The target is a PqqD family protein from Vagococcus.

Target sequence: MTTDDAQFLERVYKLSDNLHYDVAANQVTVYKSQNHWLQKLFRKLHVNIPEETKVMLDEYGSFVFQQIDGKKTVKEIGALLAQEQEEAAVHLYERLIIYLHHLETEENWLILVANPARQEHRSH

Starting nanobody (VHH), numbered sequentially along the chain rather than by an antibody scheme: QVQLVESGGGLVQPGGSLRLSCVASGFTLDFSEVNWFRQAPGKEREFVAGVMIPRNYIYYADSVKGRFTVSRDDAKNTVYLQMNSLKPEDTGVYYCKRSNLFVAQSLWGQGTQVTVSS

Computed backbone of the complex, before any changes:
Amino acid sequence: MTTDDAQFLERVYKLSDNLHYDVAANQVTVYKSQNHWLQKLFRKLHVNIPEETKVMLDEYGSFVFQQIDGKKTVKEIGALLAQEQEEAAVHLYERLIIYLHHLETEENWLILVANPARQEHRSH
Amino acid sequence: QVQLVESGGGLVQPGGSLRLSCVASGFTLDFSEVNWFRQAPGKEREFVAGVMIPRNYIYYADSVKGRFTVSRDDAKNTVYLQMNSLKPEDTGVYYCKRSNLFVAQSLWGQGTQVTVSS
């Protein structure tokens, strides 16, 4: 945990392959699936319920989300964000760590592509 | 109901202390940024201090650093602002704000009055 915090800025993420989202006017909306067994039950009973829940990201979240490309480090994404929004520069990397960690571990929107702590096993 | 309720404000002499509470109801303060703001009459609302949960990154405006302390009690779902060495310039209505770090929503409390009079 603490070691991962020290290395977090060097991580590279990509978006999950199954993530359903759209981008309109630089705002990201992510569509989360409802509980599939409840959906199937209600559909058999001819009850119409939404299959997906919308999550609209704010300006900060939308910008960061759009920079996640499987190539940029968290640190590089932070540098881009600081250029775009002066207010975002306040406690920038703390905010990024919490945001991206949450998206990876609780939402499963991200896949870790590179982790420098694991690179020590590469050939000389 | 989903809400934040501030309490602990009051009238105090310069150099005095107060502790404000921000209690969350109807949701848990997980993966949140909780910030304290204040607004004096006729002035813009200004940032005072904040904490990012769960990693406990805490930060302060320069005007209060060294005098104010943010803490939290997860069992009570509460964030505190301990205000020491209060000055007349600290007078205003104090608000807490909860932001979810990845959605276009935030929640404000209704505020608690702090008055520091000489």

Every structure and every effect on binding described here comes from computational prediction, not from a laboratory test.

## Mutant 1: Y57R

The Y57R mutant is predicted to bind less strongly than the starting design, which serves as the template until a mutant improves on it. The binder's Tyr57, in CDR2, rests against Glu94 and Ile98 on a target helix. Arginine might seem a natural partner for that glutamate, yet the mutant has no reliably modelled placement on the target. A nearby opposite charge is apparently not enough to justify replacing a flat ring with a long, flexible chain.

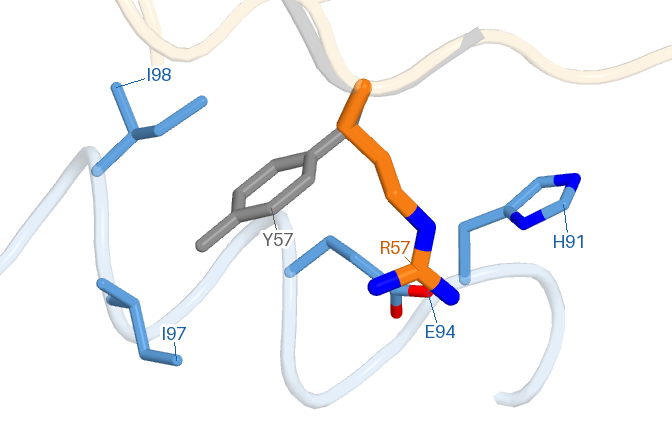
Y57R laid onto the template's pose, with the old side chain gray, the new one orange and target residues His91, Glu94, Ile97 and Ile98 blue. Here and below, any dashes link polar atoms that lie close in one sampled model; a bond that most other predictions lack is treated as absent in the text.

## Mutant 2: I53V+L101M

Introducing I53V+L101M is expected to impair binding. In the template, Ile53 of CDR2 only grazes target Ile98, while Leu101 of CDR3 lies against target Arg95 and Ile98. Both edits keep a hydrophobic side chain, but no convincing complex emerges, and the contacts do not explain why such mild changes hurt.

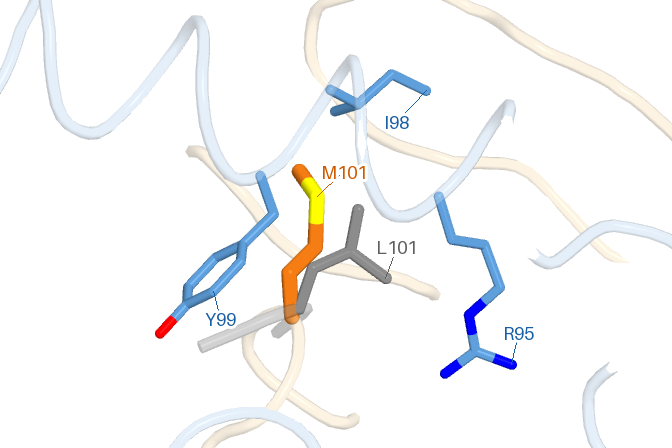
L101M beside target Arg95, Ile98 and Tyr99.

## Mutant 3: R55N+Y57K

The binder with R55N+Y57K is a weaker predicted hit than the template. Arg55 in CDR2 does double duty: its charged tip forms a salt bridge with target Asp5, and the side chain also leans on target Ile97 and Ile98. Asparagine is shorter and neutral, while lysine removes the ring at position 57. Either loss could matter, but the mutant's position on the target is too uncertain to tell.

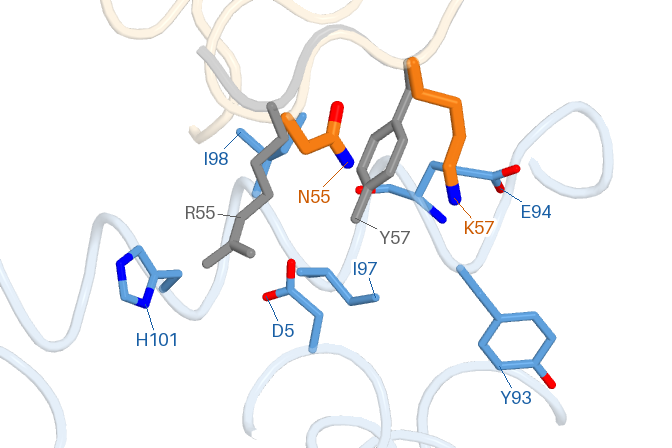
R55N+Y57K laid onto the template's pose, near target Asp5, Glu94, Ile97 and Ile98.

## Mutant 4: I53P+R55A

I53P+R55A is computed to be an affinity-reducing change, again without a dependable binding mode. Alanine cannot reproduce the salt bridge from binder Arg55 to target Asp5, and proline restricts the backbone, which may reshape CDR2. The two effects cannot be separated, and the starting design remains the template.

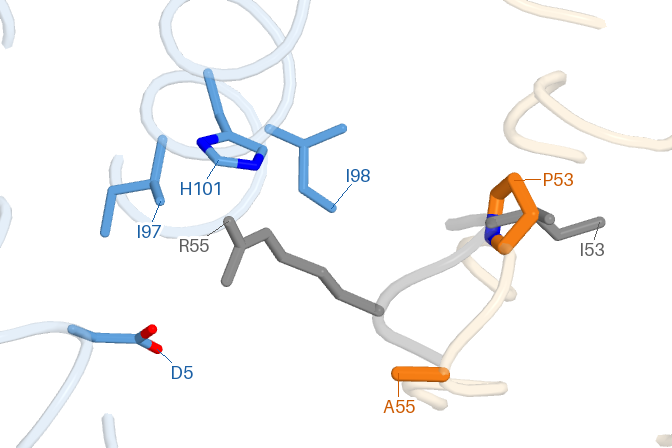
I53P+R55A with target Asp5, Ile97, Ile98 and His101.

## Mutant 5: L101I+F102G

With L101I+F102G in place, predicted binding is far stronger than for the template. In CDR3, Ile101 keeps leucine's contacts with target Arg95 and Ile98 and also reaches target Tyr99, previously the partner of binder Phe102. Gly102 has no side chain to pack, but it makes a backbone-to-backbone hydrogen bond with Asp58 in a target loop.

Further along the binder, Val103 and Ala104 gain packing against the target strand at Val55 and Met56, respectively, although Arg55 loses target Ile97. Removing the bulky ring plausibly lets CDR3 settle closer, though neither edit is tested alone. This mutant becomes the template.

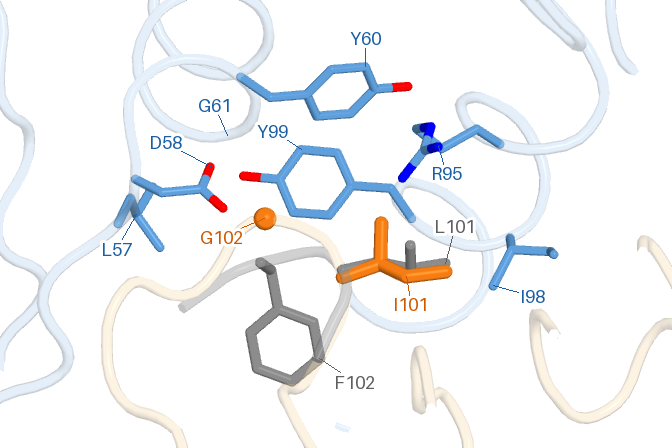
L101I+F102G among target Asp58, Arg95, Ile98 and Tyr99.

## Mutant 6: F31S+Y57R

The F31S+Y57R mutant is modelled as binding far less strongly than the new template, with no trustworthy placement. In the template, Phe31 of CDR1 covers target His101, His102 and Glu106, and Tyr57 still meets target Glu94 and Ile98. A small, polar serine probably cannot replace that aromatic packing. However, Y57R was already unfavorable alone, so the cost of F31S itself is unknown.

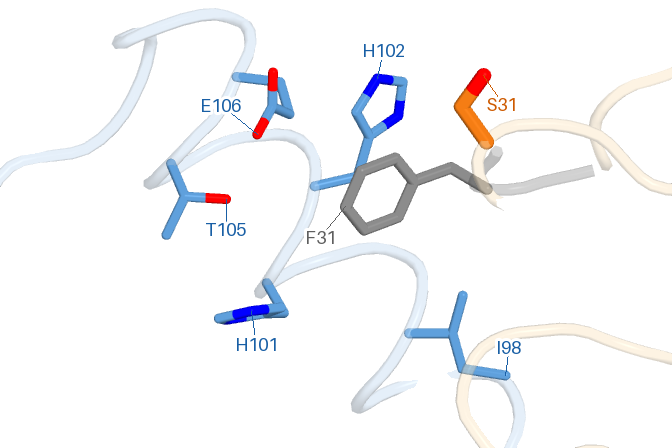
F31S laid onto the template's pose, facing target His101, His102 and Glu106.

## Mutant 7: G102S

If G102S is introduced, the prediction is a severe impairment of binding. The template's Gly102 holds its backbone against that of target Asp58, whereas the serine mutant finds no well-defined fit. Even a small side chain may crowd this close approach, or the loop may need backbone angles that glycine adopts most easily.

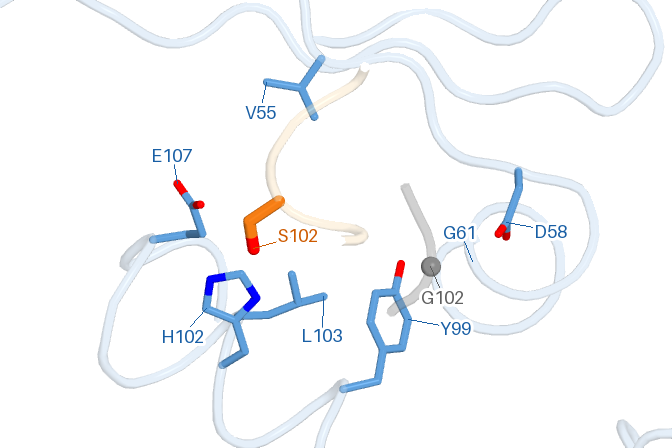
G102S laid onto the template's pose, near target Asp58, Gly61, Tyr99 and His102.

## Mutant 8: G102L

G102L gives a far weaker predicted hit than the template. No credible complex is obtained, so the fate of the backbone bond to target Asp58 is unknown. Since polar serine and hydrophobic leucine both fare badly, space or backbone shape is a likelier constraint than polarity. Gly102 stays.

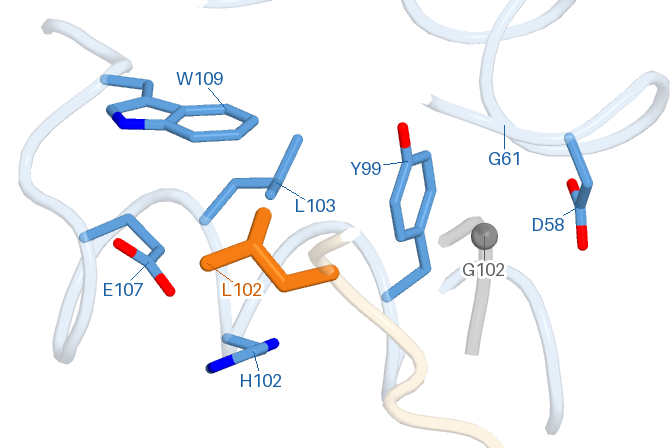
G102L laid onto the template's pose, near target Asp58, Tyr99, Leu103 and Trp109.

## Mutant 9: R55N+Y57K

Repeated on the current template, R55N+Y57K reduces computed affinity. This time the contacts can be read. Binder Asn55 still touches target Ile98 but lacks the salt bridge to Asp5. Binder Lys57 gains a salt bridge with target Glu94 but gives up tyrosine's contact with Ile98.

Elsewhere, binder Phe31 loses target Glu106, and binder Ile101 loses target Ile98. The new charge pair seems not to repay these losses, as is common for salt bridges that must compete with water.

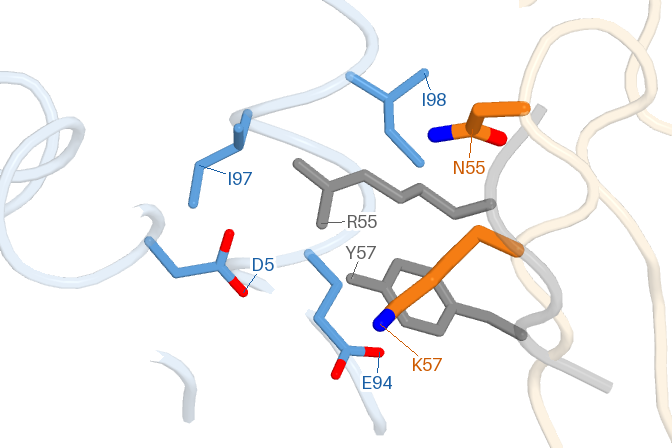
R55N+Y57K with target Asp5, Glu94, Ile97 and Ile98.

## Mutant 10: V103Y

With V103Y in place, binding is expected to be stronger than for the template. Val103 of CDR3 touches only target Val55. Tyrosine keeps that contact, extends to target Leu57, Tyr99, His102 and Leu103, and hydrogen-bonds to target Glu107. Binder Pro54 also gains contact with target Ile98.

The ring appears to fill a space between the target's strand and helix that valine cannot span, while offering a hydroxyl to the acid nearby. This single edit is carried forward.

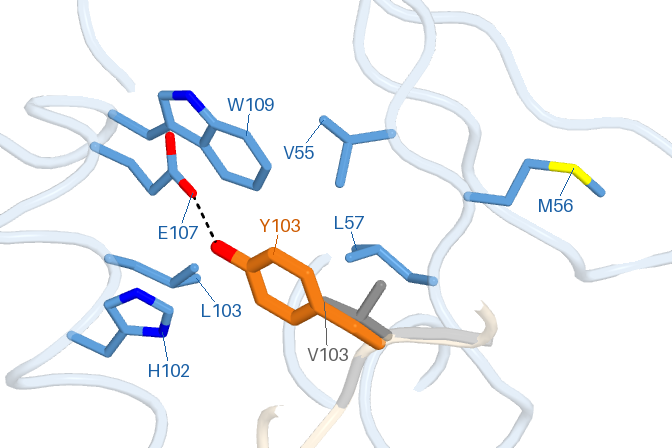
V103Y among target Val55, Leu57, His102, Leu103 and Glu107.

## Mutant 11: E33D

The E33D mutant is predicted to bind far less strongly than the template. Glu33 in CDR1 forms a salt bridge with target Arg95. Aspartate keeps it, but the binder shifts. Binder Phe31, Met52 and Pro54 lose target Glu106, His91 and Ile98, respectively, while binder Phe31, Phe37 and Phe47 pick up target Tyr99, Glu87 and Val90.

Aspartate is one methylene shorter, so holding the bridge may pull the rest of the interface out of register. Preserving a charge does not guarantee preserving geometry.

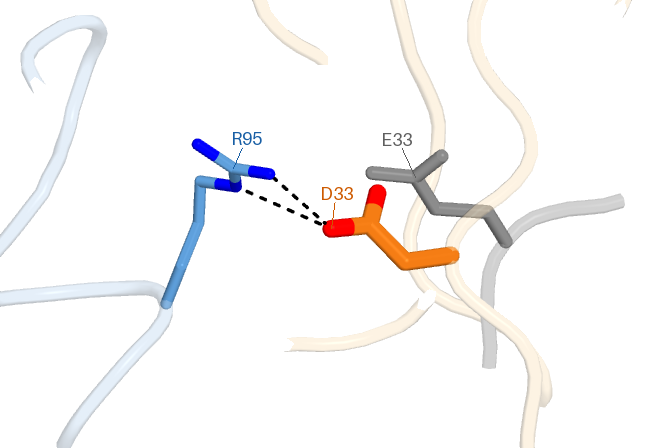
E33D opposite target Arg95.

## Mutant 12: E33K

Introducing E33K impairs modelled binding. Lysine puts a positive charge where target Arg95 had an acidic partner, and it makes no lasting contact with the target. Binder Met52 also loses target His91 and Ile98, and a new hydrogen bond from binder Tyr103 to target His102 evidently does not compensate. Together with E33D, this suggests that position 33 needs both glutamate's charge and its reach.

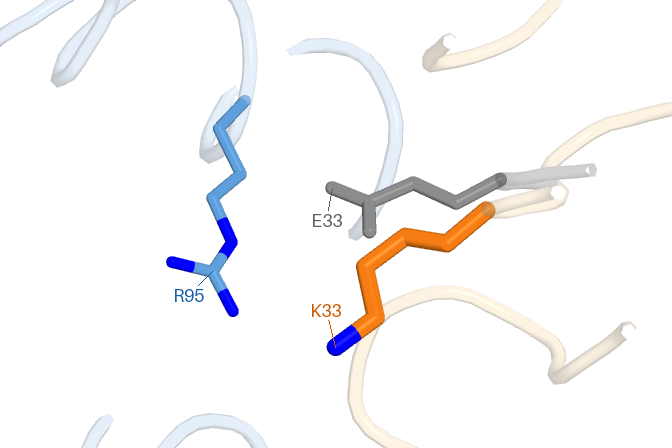
E33K opposite target Arg95.

## Mutant 13: Y57S+A104D

The binder with Y57S+A104D is a stronger predicted hit than the template. In CDR2, Ser57 replaces the ring's packing, now against target His91 and Glu94, with a hydrogen bond to Glu94. In CDR3, Asp104 keeps alanine's backbone bond to target Met56 and its packing along Met56, Leu57 and Asp58, and adds a hydrogen bond to target Gln27.

Binder Arg55 gains packing with target Glu94, and binder Tyr103 a hydrogen bond to target His102, while binder Phe31 and Ile101 lose target Glu106 and Ile98, respectively. Either edit could drive the gain, but position 57 evidently can do without a ring. Its earlier replacements may have suffered from their length or positive charge. Both edits join the template.

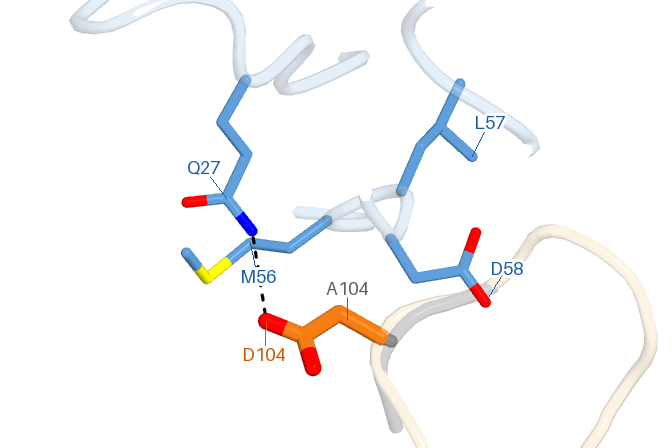
A104D beside target Gln27, Met56, Leu57 and Asp58.

## Mutant 14: S99H+S106D

In the modelled complex, S99H+S106D is an affinity-enhancing change. Neither CDR3 serine touches the target consistently. The larger His99 reaches target Asp58 with a hydrogen bond, whereas Asp106 still has no regular partner. Binder Phe31 and Ile101 recover target Glu106 and Ile98, while binder Tyr103 loses its hydrogen bond to target His102 and binder Asp104 its packing with target Leu57.

Histidine offers the more direct explanation, but an indirect effect of Asp106 cannot be excluded. Both edits are kept.

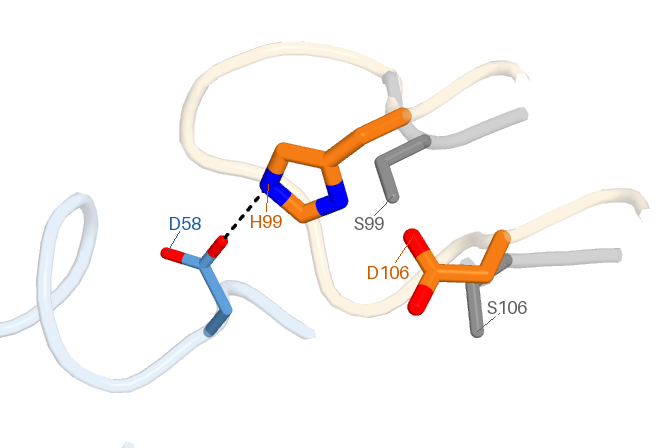
S99H+S106D with target Asp58.

## Mutant 15: Y59F+G102P

With Y59F+G102P in place, predicted binding is weaker than for the template. Phe59 in CDR2 rests on target His91 just as tyrosine does. Binder Pro102 retains the backbone bond to target Asp58 and adds packing with target Leu57, Tyr99 and His102, and binder Arg55 regains target Ile97.

However, binder Met52, Ile101 and Tyr103 lose target His91, Arg95 and Leu103, respectively. Proline may gain its contacts at its neighbors' expense, although the missing hydroxyl at position 59 could also contribute.

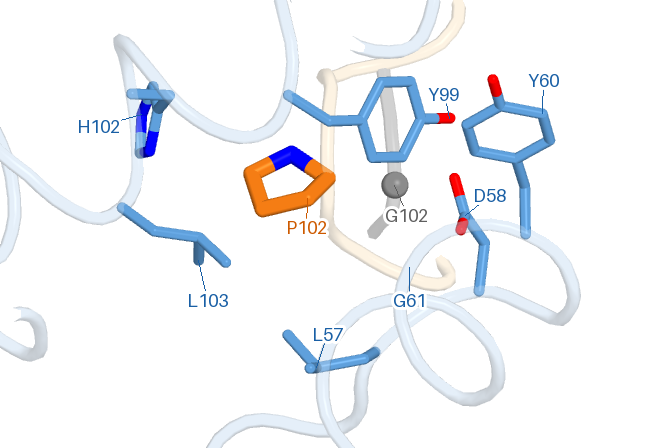
G102P among target Leu57, Asp58, Tyr99 and His102.

## Mutant 16: F31M+G102A

The F31M+G102A mutant is computed to bind less strongly than the template. Binder Met31 keeps phenylalanine's contacts with target Ile98 and His102 but misses Glu106. Binder Ala102 preserves the backbone bond to target Asp58 and touches target Tyr60 and Tyr99.

Next door, binder Tyr103 gains a hydrogen bond to target His102 but loses packing with target Leu103 and Glu107, and binder Met52 loses target His91. Even a methyl group at position 102 may displace the neighboring ring, though F31M could share the cost.

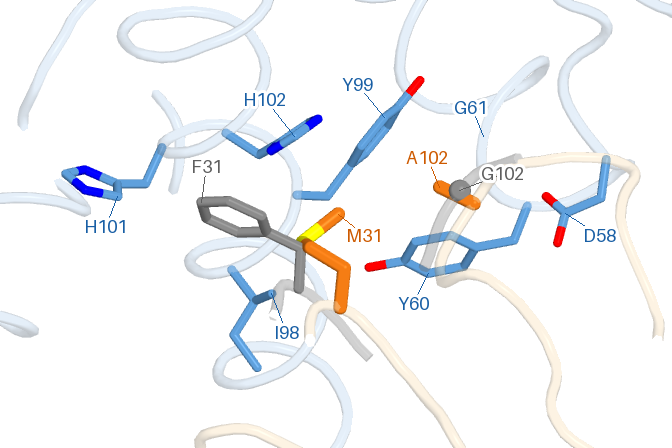
F31M+G102A with target Asp58, Tyr60, Ile98, Tyr99 and His102.

## What the target wants from a binder

The best design is mutant 14, which carries Y57S+S99H+L101I+F102G+V103Y+A104D+S106D. It is predicted to bind far more strongly than the starting design, and its interface is modelled with confidence.

Final sequence: QVQLVESGGGLVQPGGSLRLSCVASGFTLDFSEVNWFRQAPGKEREFVAGVMIPRNSIYYADSVKGRFTVSRDDAKNTVYLQMNSLKPEDTGVYYCKRHNIGYDQDLWGQGTQVTVSS

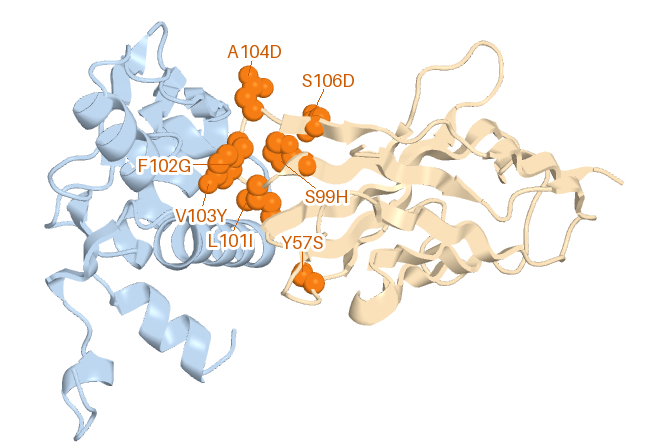
The final complex, with the target pale blue, the binder pale orange and side chains that differ from the start as orange spheres.

The predictions favor a CDR3 whose backbone bonds directly to the target, through Gly102 to target Asp58 and Asp104 to target Met56. Between them, a large aromatic residue with a polar tip, Tyr103, spans strand and helix and bonds to target Glu107. Hydrophobic Ile101 and the polar side chains of His99 and Asp104 also suit this surface, though each arrived in a paired edit.

Along the target helix, the predictions favor binder Glu33, an acid long enough to reach target Arg95, with hydrophobic Phe31, Met52 and Pro54 gathered around target Ile98 and Tyr59 against target His91. Binder Arg55 pairs with target Asp5 and Glu94, and small, polar Ser57 also bonds to Glu94.

They disfavor shortening or reversing the charged side chain at binder position 33, placing a long, positive residue at 57, and every alternative to glycine tried at 102. On the weaker evidence of paired edits, they also disfavor replacing binder Phe31 or Arg55.